Antibody recognition of ATP synthase F1 subunit delta

An arginine on a helix of the target, ATP synthase F1 subunit delta from Verrucomicrobiota, hydrogen-bonds to the backbone of an antibody's CDR-L3 loop. Around it lies a mostly helical site of mixed charged and nonpolar side chains. All structures and binding effects described here are inferred by computation, not observed in experiments.

Target sequence: MKISREARRAAREMYRLSLVDGRLDTARVKDISDRLVSEKPRSFLEILKEYTRLVRLELANRHAVIESALALSEDESNRILADLKTRFGNDITAEFRVQPGLLAGIRIKVGSDVWDGSVRNRLNTLSQQL

Starting antibody Fv: VH: QVQLQESGPGLVKPSETLSLTCTVSGFGEWSFGSHWVRQAPGKGLEWLGVIFDDLSTNYNTPFTSRLTISVDTSKNQFSLKLSSVTAADTAVYYCARSDIFYFAHWGQGTLVTVSS VL: EIVLTQSPDFQSVTPKEKVTITCRASQSVGFQLHWYQQKPDQSPKLLIKHATYLASGIPSRFSGSGSGTDFTLTINSLEAEDAATYYCQQSFGGPYTFGQGTKLEIK

Predicted starting complex, target first:
């Protein structure tokens, strides 16, 4: 599934236009994609496919999944979220999941990066990666 | 660099068809569409319509019955035909090429006068 | 059809002054609003694309702001060569439309 250089350029420009202060703006994503589909310029399906890929990659890099064997307390969840915002910015979103099969501690995934360990160990690892 | 140049008769009689051609030169950059825009003397800009590389067109509502935009890819040209013209169609006519919905490249414009 | 209303229609301005031109849309156009400069007997020239992005080769004294229905073009220190008519144009909905224009003259 190969796209033309021109369609890739257009998709990258649309992606760049969708960022406000370095963050995706969902209203811009909707507006520019709706307009592309309405006008149907040459190769618009290739452009839309590549644009969607870029948006999805950015969203995955701005979303953390936090798994724990038992539900975290409100204090524990708030500390983890605060540390994530310090490292990745205030626009990061978080999803907390209970995974009974997890032996102990916490697993955190952001994009392709995964951290395992106890709550204390995980927080220390994140701080050191700054 | 992309350049656009309008050509065609500067005088057209009422009720006849106005016919213009836009020649695109320079590197053949990909664009989001090829457009016609006009400006009556002393007035503002009015979008007429667009043709895309798949030959689909979209015309401004007042012109749907009179306007035809077409492409000759062998000559790197796109054309405007506006039928049944009146004095109200007297204007400078611009061809333009768009990138991501804005008009990135404009021709120099050609005045067409509709007069007996 | 989306109507764009510019203000003012005309302005006489002293060089070095800050100039502000507004464009109001009859309905939201999101960020899909663009600004053009047109000098006498010339074709329009793109200044600002998508509300806030300066076009290539345009001096930094030009800037754009706004979203939705209210947009502004600013010239921070007017130069004599900036005497021209300025148009906004929306690409949010078909048909594409232009504002009526704002003519700037040098005092």
């Amino acid at each position: 599934m190969k796209i033309s250089r021109e369609a890739r350029r257009a998709a990258r420009e649309m992606y760049r236009l969708s960022l406000v202060d370095g963050r995706l703006d969902t209203a811009r994503v909707k507006d520019i994609s709706d307009r592309l589909v309405s006008e149907k310029p040459r190769s618009f399906l290739e452009i839309l496919k590549e644009y969607t890929r870029l948006v999805r990659l950015e969203l995955a890099n701005r979303h953390a999944v936090i798994e724990s064997a038992l539900a975290l307390s409100e204090d524990e969840s708030n500390r983890i979220l605060a540390d994530l915002k310090t490292r990745f910015g205030n626009d990061i979103t978080a999803e907390f999941r209970v995974q009974p099969g997890l032996l102990a501690g916490i697993r955190i995934k952001v994009g392709s990066d995964v951290w395992d360990g106890s709550v204390r160990n995980r927080l220390n690892t994140l701080s050191q990666q700054l | 660099q992309v350049q656009l140049q309008e050509s065609g008769p500067g005088l057209v009689k009422p009720s006849e068809t106005l016919s213009l051609t836009c020649t695109v030169s320079g590197f053949g950059e990909w664009s989001f569409g090829s457009h016609w825009v006009r400006q009556a003397p002393g007035k503002g800009l009015e979008w007429l319509g667009v043709i895309f590389d798949d030959l689909s067109t979209n015309y401004n509502t007042p012109f749907t019955s009179r306007l035809t935009i077409s492409v000759d890819t062998s000559k790197n040209q796109f054309s405007l035909k506006l039928s049944s013209v009146t004095a109200a169609d007297t204007a400078v006519y611009y061809c333009a090429r768009s990138d991501i919905f804005y008009f990135a490249h404009w021709g120099q414009g050609t005045l067409v006068t509709v007069s007996s | 059809e989306i109507v764009l209303t510019q203000s003012p229609d005309f302005q006489s301005v002293t060089p070095k002054e800050k100039v502000t031109i507004t464009c109001r849309a009859s309905q939201s156009v999101g960020f899909q609003l663009h600004w053009y400069q047109q000098k006498p007997d010339q074709s329009p020239k793109l200044l600002i694309k998508h509300a806030t992005y300066l076009a290539s080769g345009i001096p930094s004294r030009f800037s754009g702001s706004g979203s939705g229905t209210d947009f502004t073009l600013t010239i921070n220190s007017l130069e004599a060569e900036d005497a021209a008519t300025y148009y906004c144009q929306q690409s949010f909905g078909g048909p594409y439309t232009f504002g009526q224009g704002t003519k700037l003259e040098i005092k």

Numbering is sequential along each chain. Antibody residues are labelled VH or VL, and unlabelled numbered residues, such as that arginine, Arg35, belong to the target. Each trial mutates the parent sequence, the best design so far.

The first trial, VL Y96V, replaces a CDR-L3 tyrosine that hydrogen-bonds to Glu39. Following this mutation, the antibody is expected to bind less tightly, and tyrosine stays. The valine cannot be placed reliably, though a short side chain may simply fall short of the target.

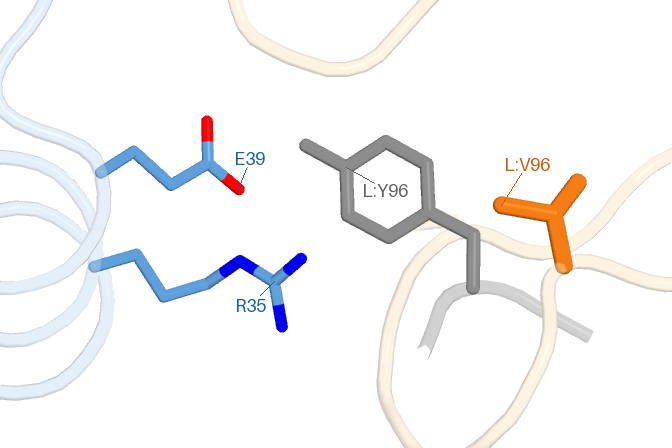
VL Y96V near Arg35 and Glu39, with the old side chain gray, the new one orange and target residues blue. Throughout, dashed lines are the polar contacts of just the one model drawn; the text goes by what most predictions agree on, which may be fewer bonds.

VH W30I changes a CDR-H1 tryptophan lying against Glu6, Ala10, Arg42 and Ile47. Predicted affinity goes up, and the mutation enters the parent sequence. Isoleucine meets Glu6, Ala7 and Ile47, suggesting that a compact hydrophobic group fits here better than a broad indole. Elsewhere, VL Gln32 gains a hydrogen bond to Arg35, while VL Tyr96 and VH Phe101 lose contact with Glu39.

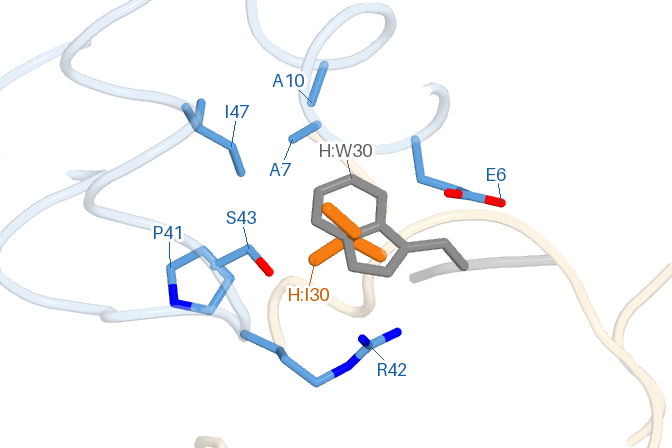
VH W30I among Glu6, Ala7, Ala10, Arg42 and Ile47.

VH I30R puts a long, charged side chain where that isoleucine touches Glu6, Ala7 and Ile47. The prediction is that binding falls sharply, so isoleucine remains. The arginine's position is uncertain, but burying its charge beside Ile47 and near Arg42 could be costly.

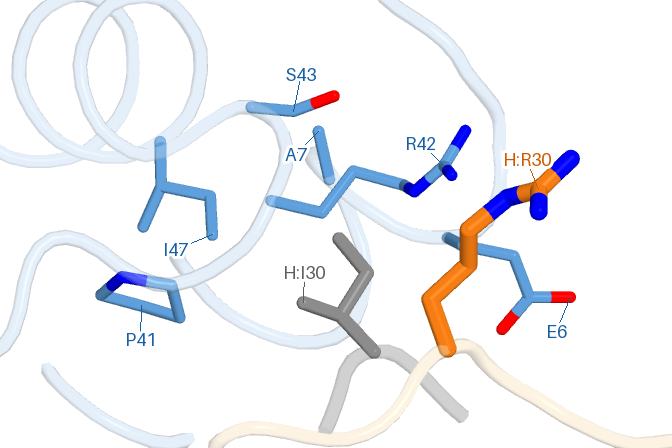
VH I30R with Glu6, Ala7, Arg42 and Ile47.

VH I30A trims the same isoleucine to a methyl group. Modelled binding deteriorates greatly, and the mutation is dropped. Alanine reaches only Glu6, and a new salt bridge from VH Asp53 to Arg42 does not compensate. Taken together, the variants suggest that this position needs a nonpolar side chain of intermediate size.

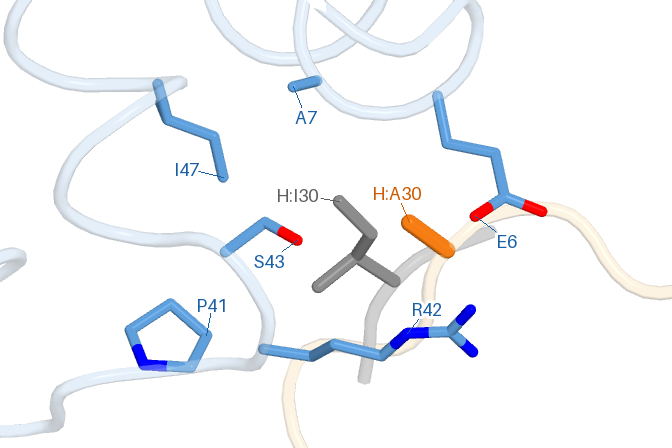
VH I30A with Glu6, Ala7, Arg42 and Ile47.

VH D53L removes a CDR-H2 aspartate that hydrogen-bonds to the backbone of Arg42. Carrying leucine, the antibody is predicted to bind much as before, and the parent sequence stands. Leucine rests against Arg42, apparently exchanging a polar contact for packing of similar worth.

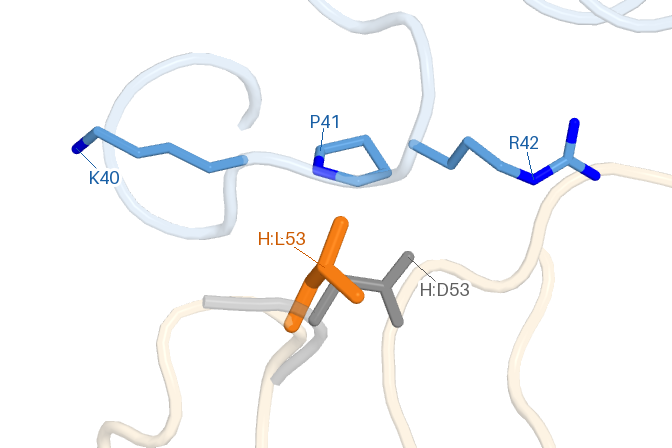
VH D53L beside Lys40, Pro41 and Arg42.

VL H50Y enlarges a CDR-L2 histidine that sits against Leu17. After this change, the antibody is expected to bind far less tightly, so histidine is retained. Tyrosine touches both Leu17 and Ile32, while VH Ile100 gains Leu17 and loses Ala10. The larger ring may disturb its neighbours, but the contacts do not explain so large a loss.

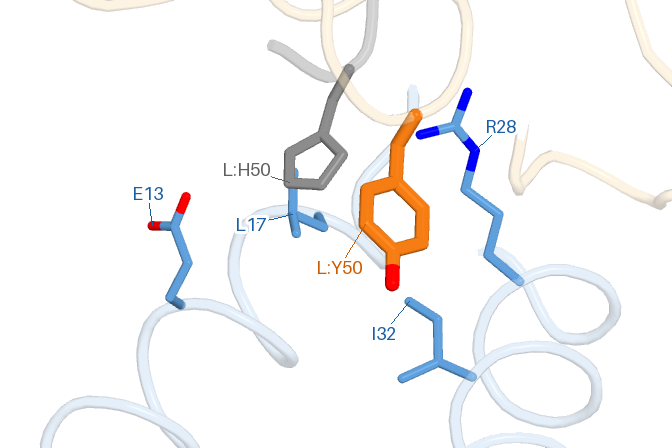
VL H50Y with Glu13, Leu17, Arg28 and Ile32.

VH Y102K alters a CDR-H3 tyrosine that only grazes Glu13. Predicted affinity stays about the same, and the mutation is not kept. Lysine forms a salt bridge with Glu13, whose benefit may be offset by the cost of drawing both charges out of water.

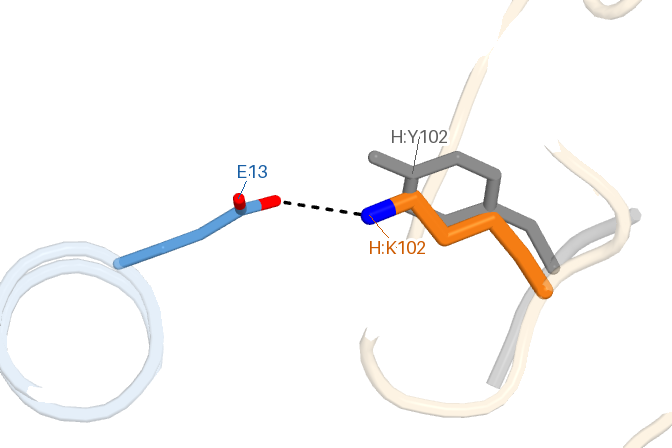
VH Y102K beside Glu13.

VL Q32F replaces a CDR-L1 glutamine that hydrogen-bonds to Asp31 and Arg35. The computed verdict is that binding is up, and phenylalanine joins the parent sequence. Its ring lies against Asp31, Ile32 and Arg35. VH Phe101 also gains contact with Leu36 and Glu39, and VL Tyr53 hydrogen-bonds to Arg28. Covering the nonpolar parts of this helix seems worth more than the glutamine's hydrogen bonds.

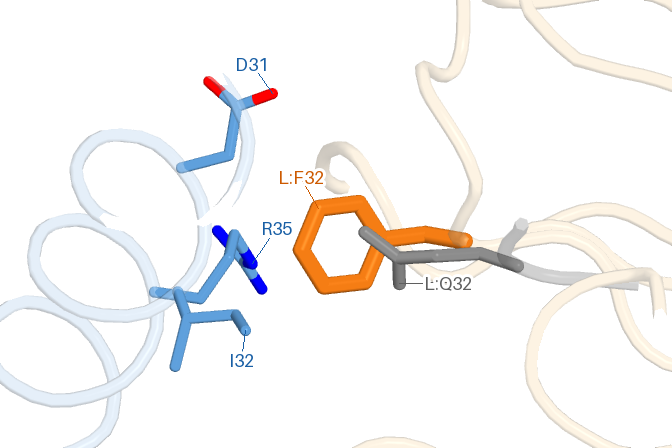
VL Q32F with Asp31, Ile32 and Arg35.

VH D99Y exchanges a CDR-H3 aspartate that forms a salt bridge with Arg9. Modelled binding improves, and the mutation is carried forward. Tyrosine settles against Ala10, whose small side chain probably leaves room for a ring to cover the helix, whereas water can readily replace the ion pair. Meanwhile, VH Asp53 trades its hydrogen bond to the Arg42 backbone for contact with Pro41.

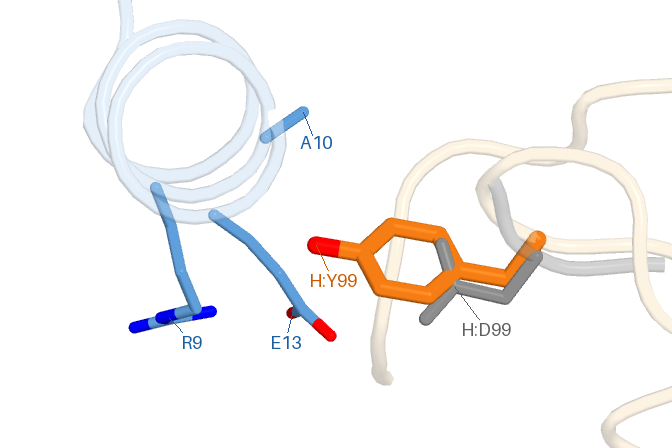
VH D99Y with Arg9, Ala10 and Glu13.

VL G94L adds a side chain at a CDR-L3 glycine with no persistent target contact. With leucine, the antibody is predicted to be about as strong a binder, and glycine stays. The leucine merely brushes Arg35, probably burying too little surface to matter.

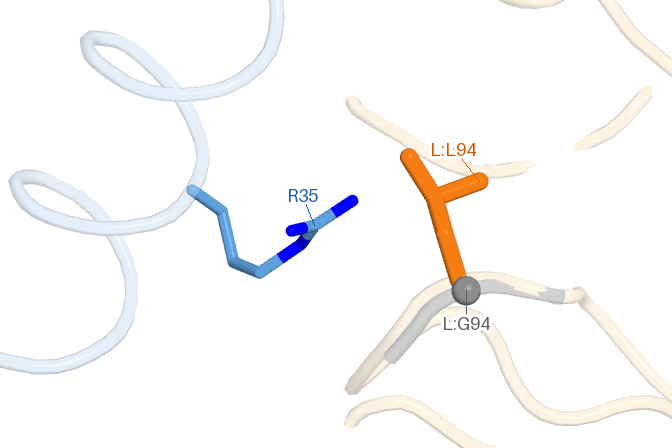
VL G94L near Arg35.

VL G30S changes a CDR-L1 glycine that also lacks a regular partner on the target. Following the mutation, binding is expected to be about as tight, leaving the parent sequence unchanged. Serine hydrogen-bonds to Asp31, perhaps only replacing bonds that both groups made with water.

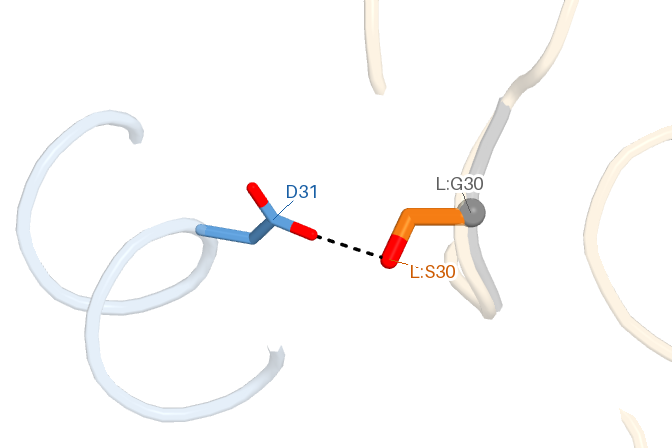
VL G30S beside Asp31.

VH S31F enlarges a CDR-H1 serine in glancing contact with Pro41 and Arg42. Predicted affinity is essentially unchanged, and serine is kept. Phenylalanine engages that loop no more closely, suggesting that its bulk points mostly into solvent.

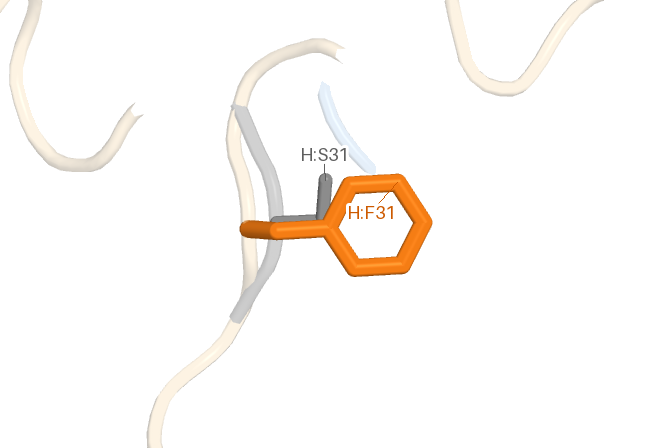
VH S31F, with no target residue close enough to be drawn.

VL Y96W returns to the CDR-L3 tyrosine, which hydrogen-bonds to Glu39 in the current parent sequence. The prediction is that binding is flat, so tyrosine remains. Tryptophan only skims Arg35 and Glu39. Since it is tolerated where valine, in an earlier background, is not, aromatic bulk may matter more than the hydrogen bond.

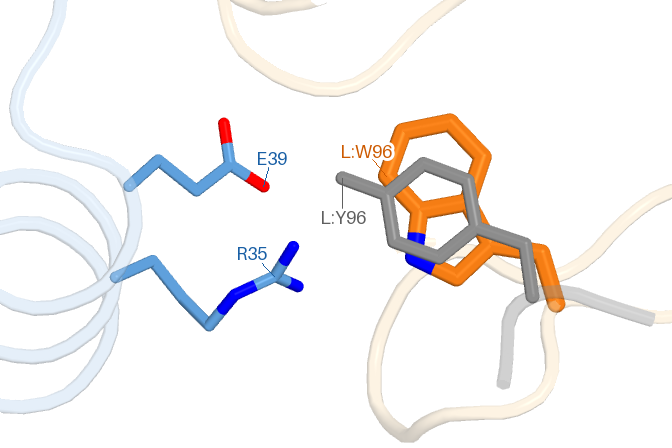
VL Y96W with Arg35 and Glu39.

VH I100R replaces a CDR-H3 isoleucine nestled against Ala10, Glu13 and Met14. Computed binding deteriorates steeply, and the mutation is set aside. Arginine keeps Ala10 and forms a salt bridge with Glu13, but gives up Met14, and CDR-H1 loses contact with Ala7 and Ala10. The ion pair probably cannot repay the disruption of a hydrophobic patch.

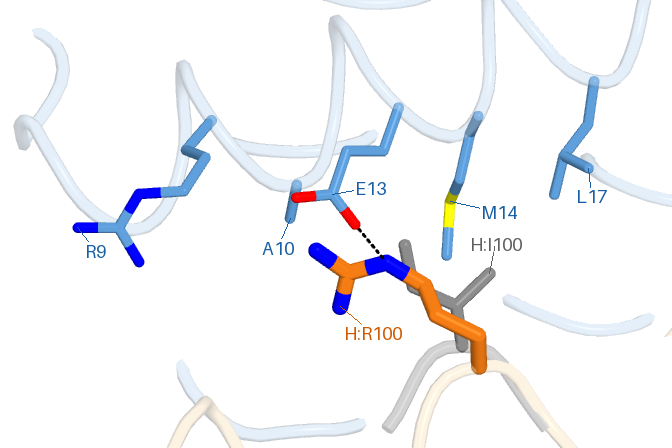
VH I100R among Arg9, Ala10, Glu13, Met14 and Leu17.

VL Y53V shortens a CDR-L2 tyrosine that touches Leu17 and hydrogen-bonds to Arg28. Carrying valine, the antibody is predicted to bind about equally well, and the parent sequence stands. Valine scarcely reaches Leu17, while Glu13 exchanges its salt bridge with VL Lys49 for a hydrogen bond and packing with VH Tyr99. Either the lost contacts contribute little or the rearrangement makes up for them.

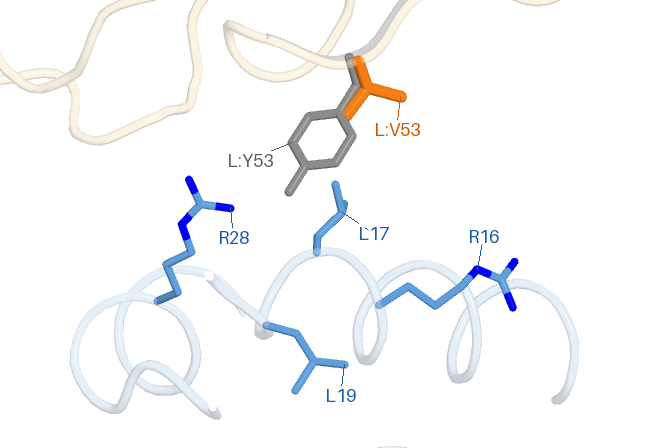
VL Y53V with Arg16, Leu17, Leu19 and Arg28.

VH F101L changes a CDR-H3 phenylalanine spanning Arg35, Leu36 and Glu39. After this mutation, the antibody is expected to bind less tightly, so phenylalanine stays. Leucine holds Arg35 and Glu39 but misses Leu36, and the backbone of VL Phe92 loses its hydrogen bond to Arg35. The ring likely provides reach and helps position the arginine.

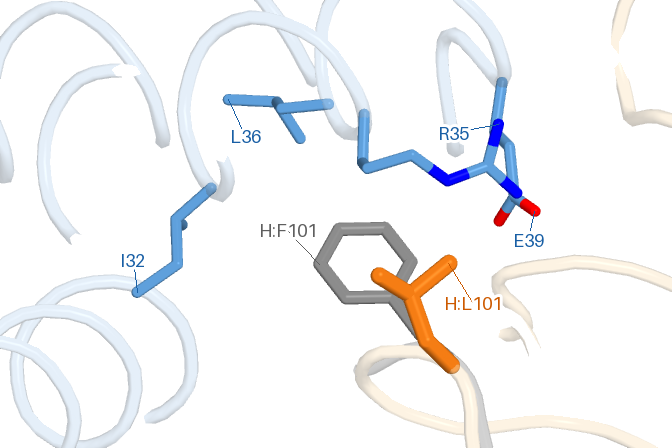
VH F101L with Ile32, Arg35, Leu36 and Glu39.

The best design overall is VH W30I + VH D99Y + VL Q32F. It is predicted to bind far better than the start, with moderate confidence in the modelled interface.

Final sequence: VH: QVQLQESGPGLVKPSETLSLTCTVSGFGEISFGSHWVRQAPGKGLEWLGVIFDDLSTNYNTPFTSRLTISVDTSKNQFSLKLSSVTAADTAVYYCARSYIFYFAHWGQGTLVTVSS VL: EIVLTQSPDFQSVTPKEKVTITCRASQSVGFFLHWYQQKPDQSPKLLIKHATYLASGIPSRFSGSGSGTDFTLTINSLEAEDAATYYCQQSFGGPYTFGQGTKLEIK

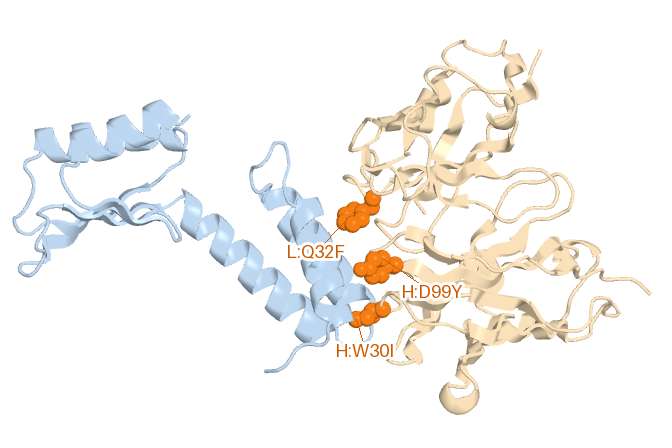
The final complex, with the target pale blue, the antibody pale orange and the side chains that differ from the start as orange spheres.

Against this target, the predictions favor well-fitted nonpolar packing, despite the site's many charges. Along the helix from Glu6 to Leu17, they favor a medium-sized hydrophobic side chain at VH 30, tyrosine at VH 99, isoleucine at VH 100 and histidine over tyrosine at VL 50. Around Arg35, they favor aromatic rings at VL 32, VL 96 and VH 101, with the CDR-L3 backbone hydrogen bonds preserved. VH 31, 53 and 102 and VL 30, 53 and 94 tolerate the substitutions tried, and a new salt bridge or hydrogen bond at these positions brings no clear predicted gain. The changes to avoid are arginine at VH 30 or VH 100, too much or too little bulk at VH 30, a larger ring at VL 50, and smaller aliphatic side chains in place of the rings at VL 96 and VH 101.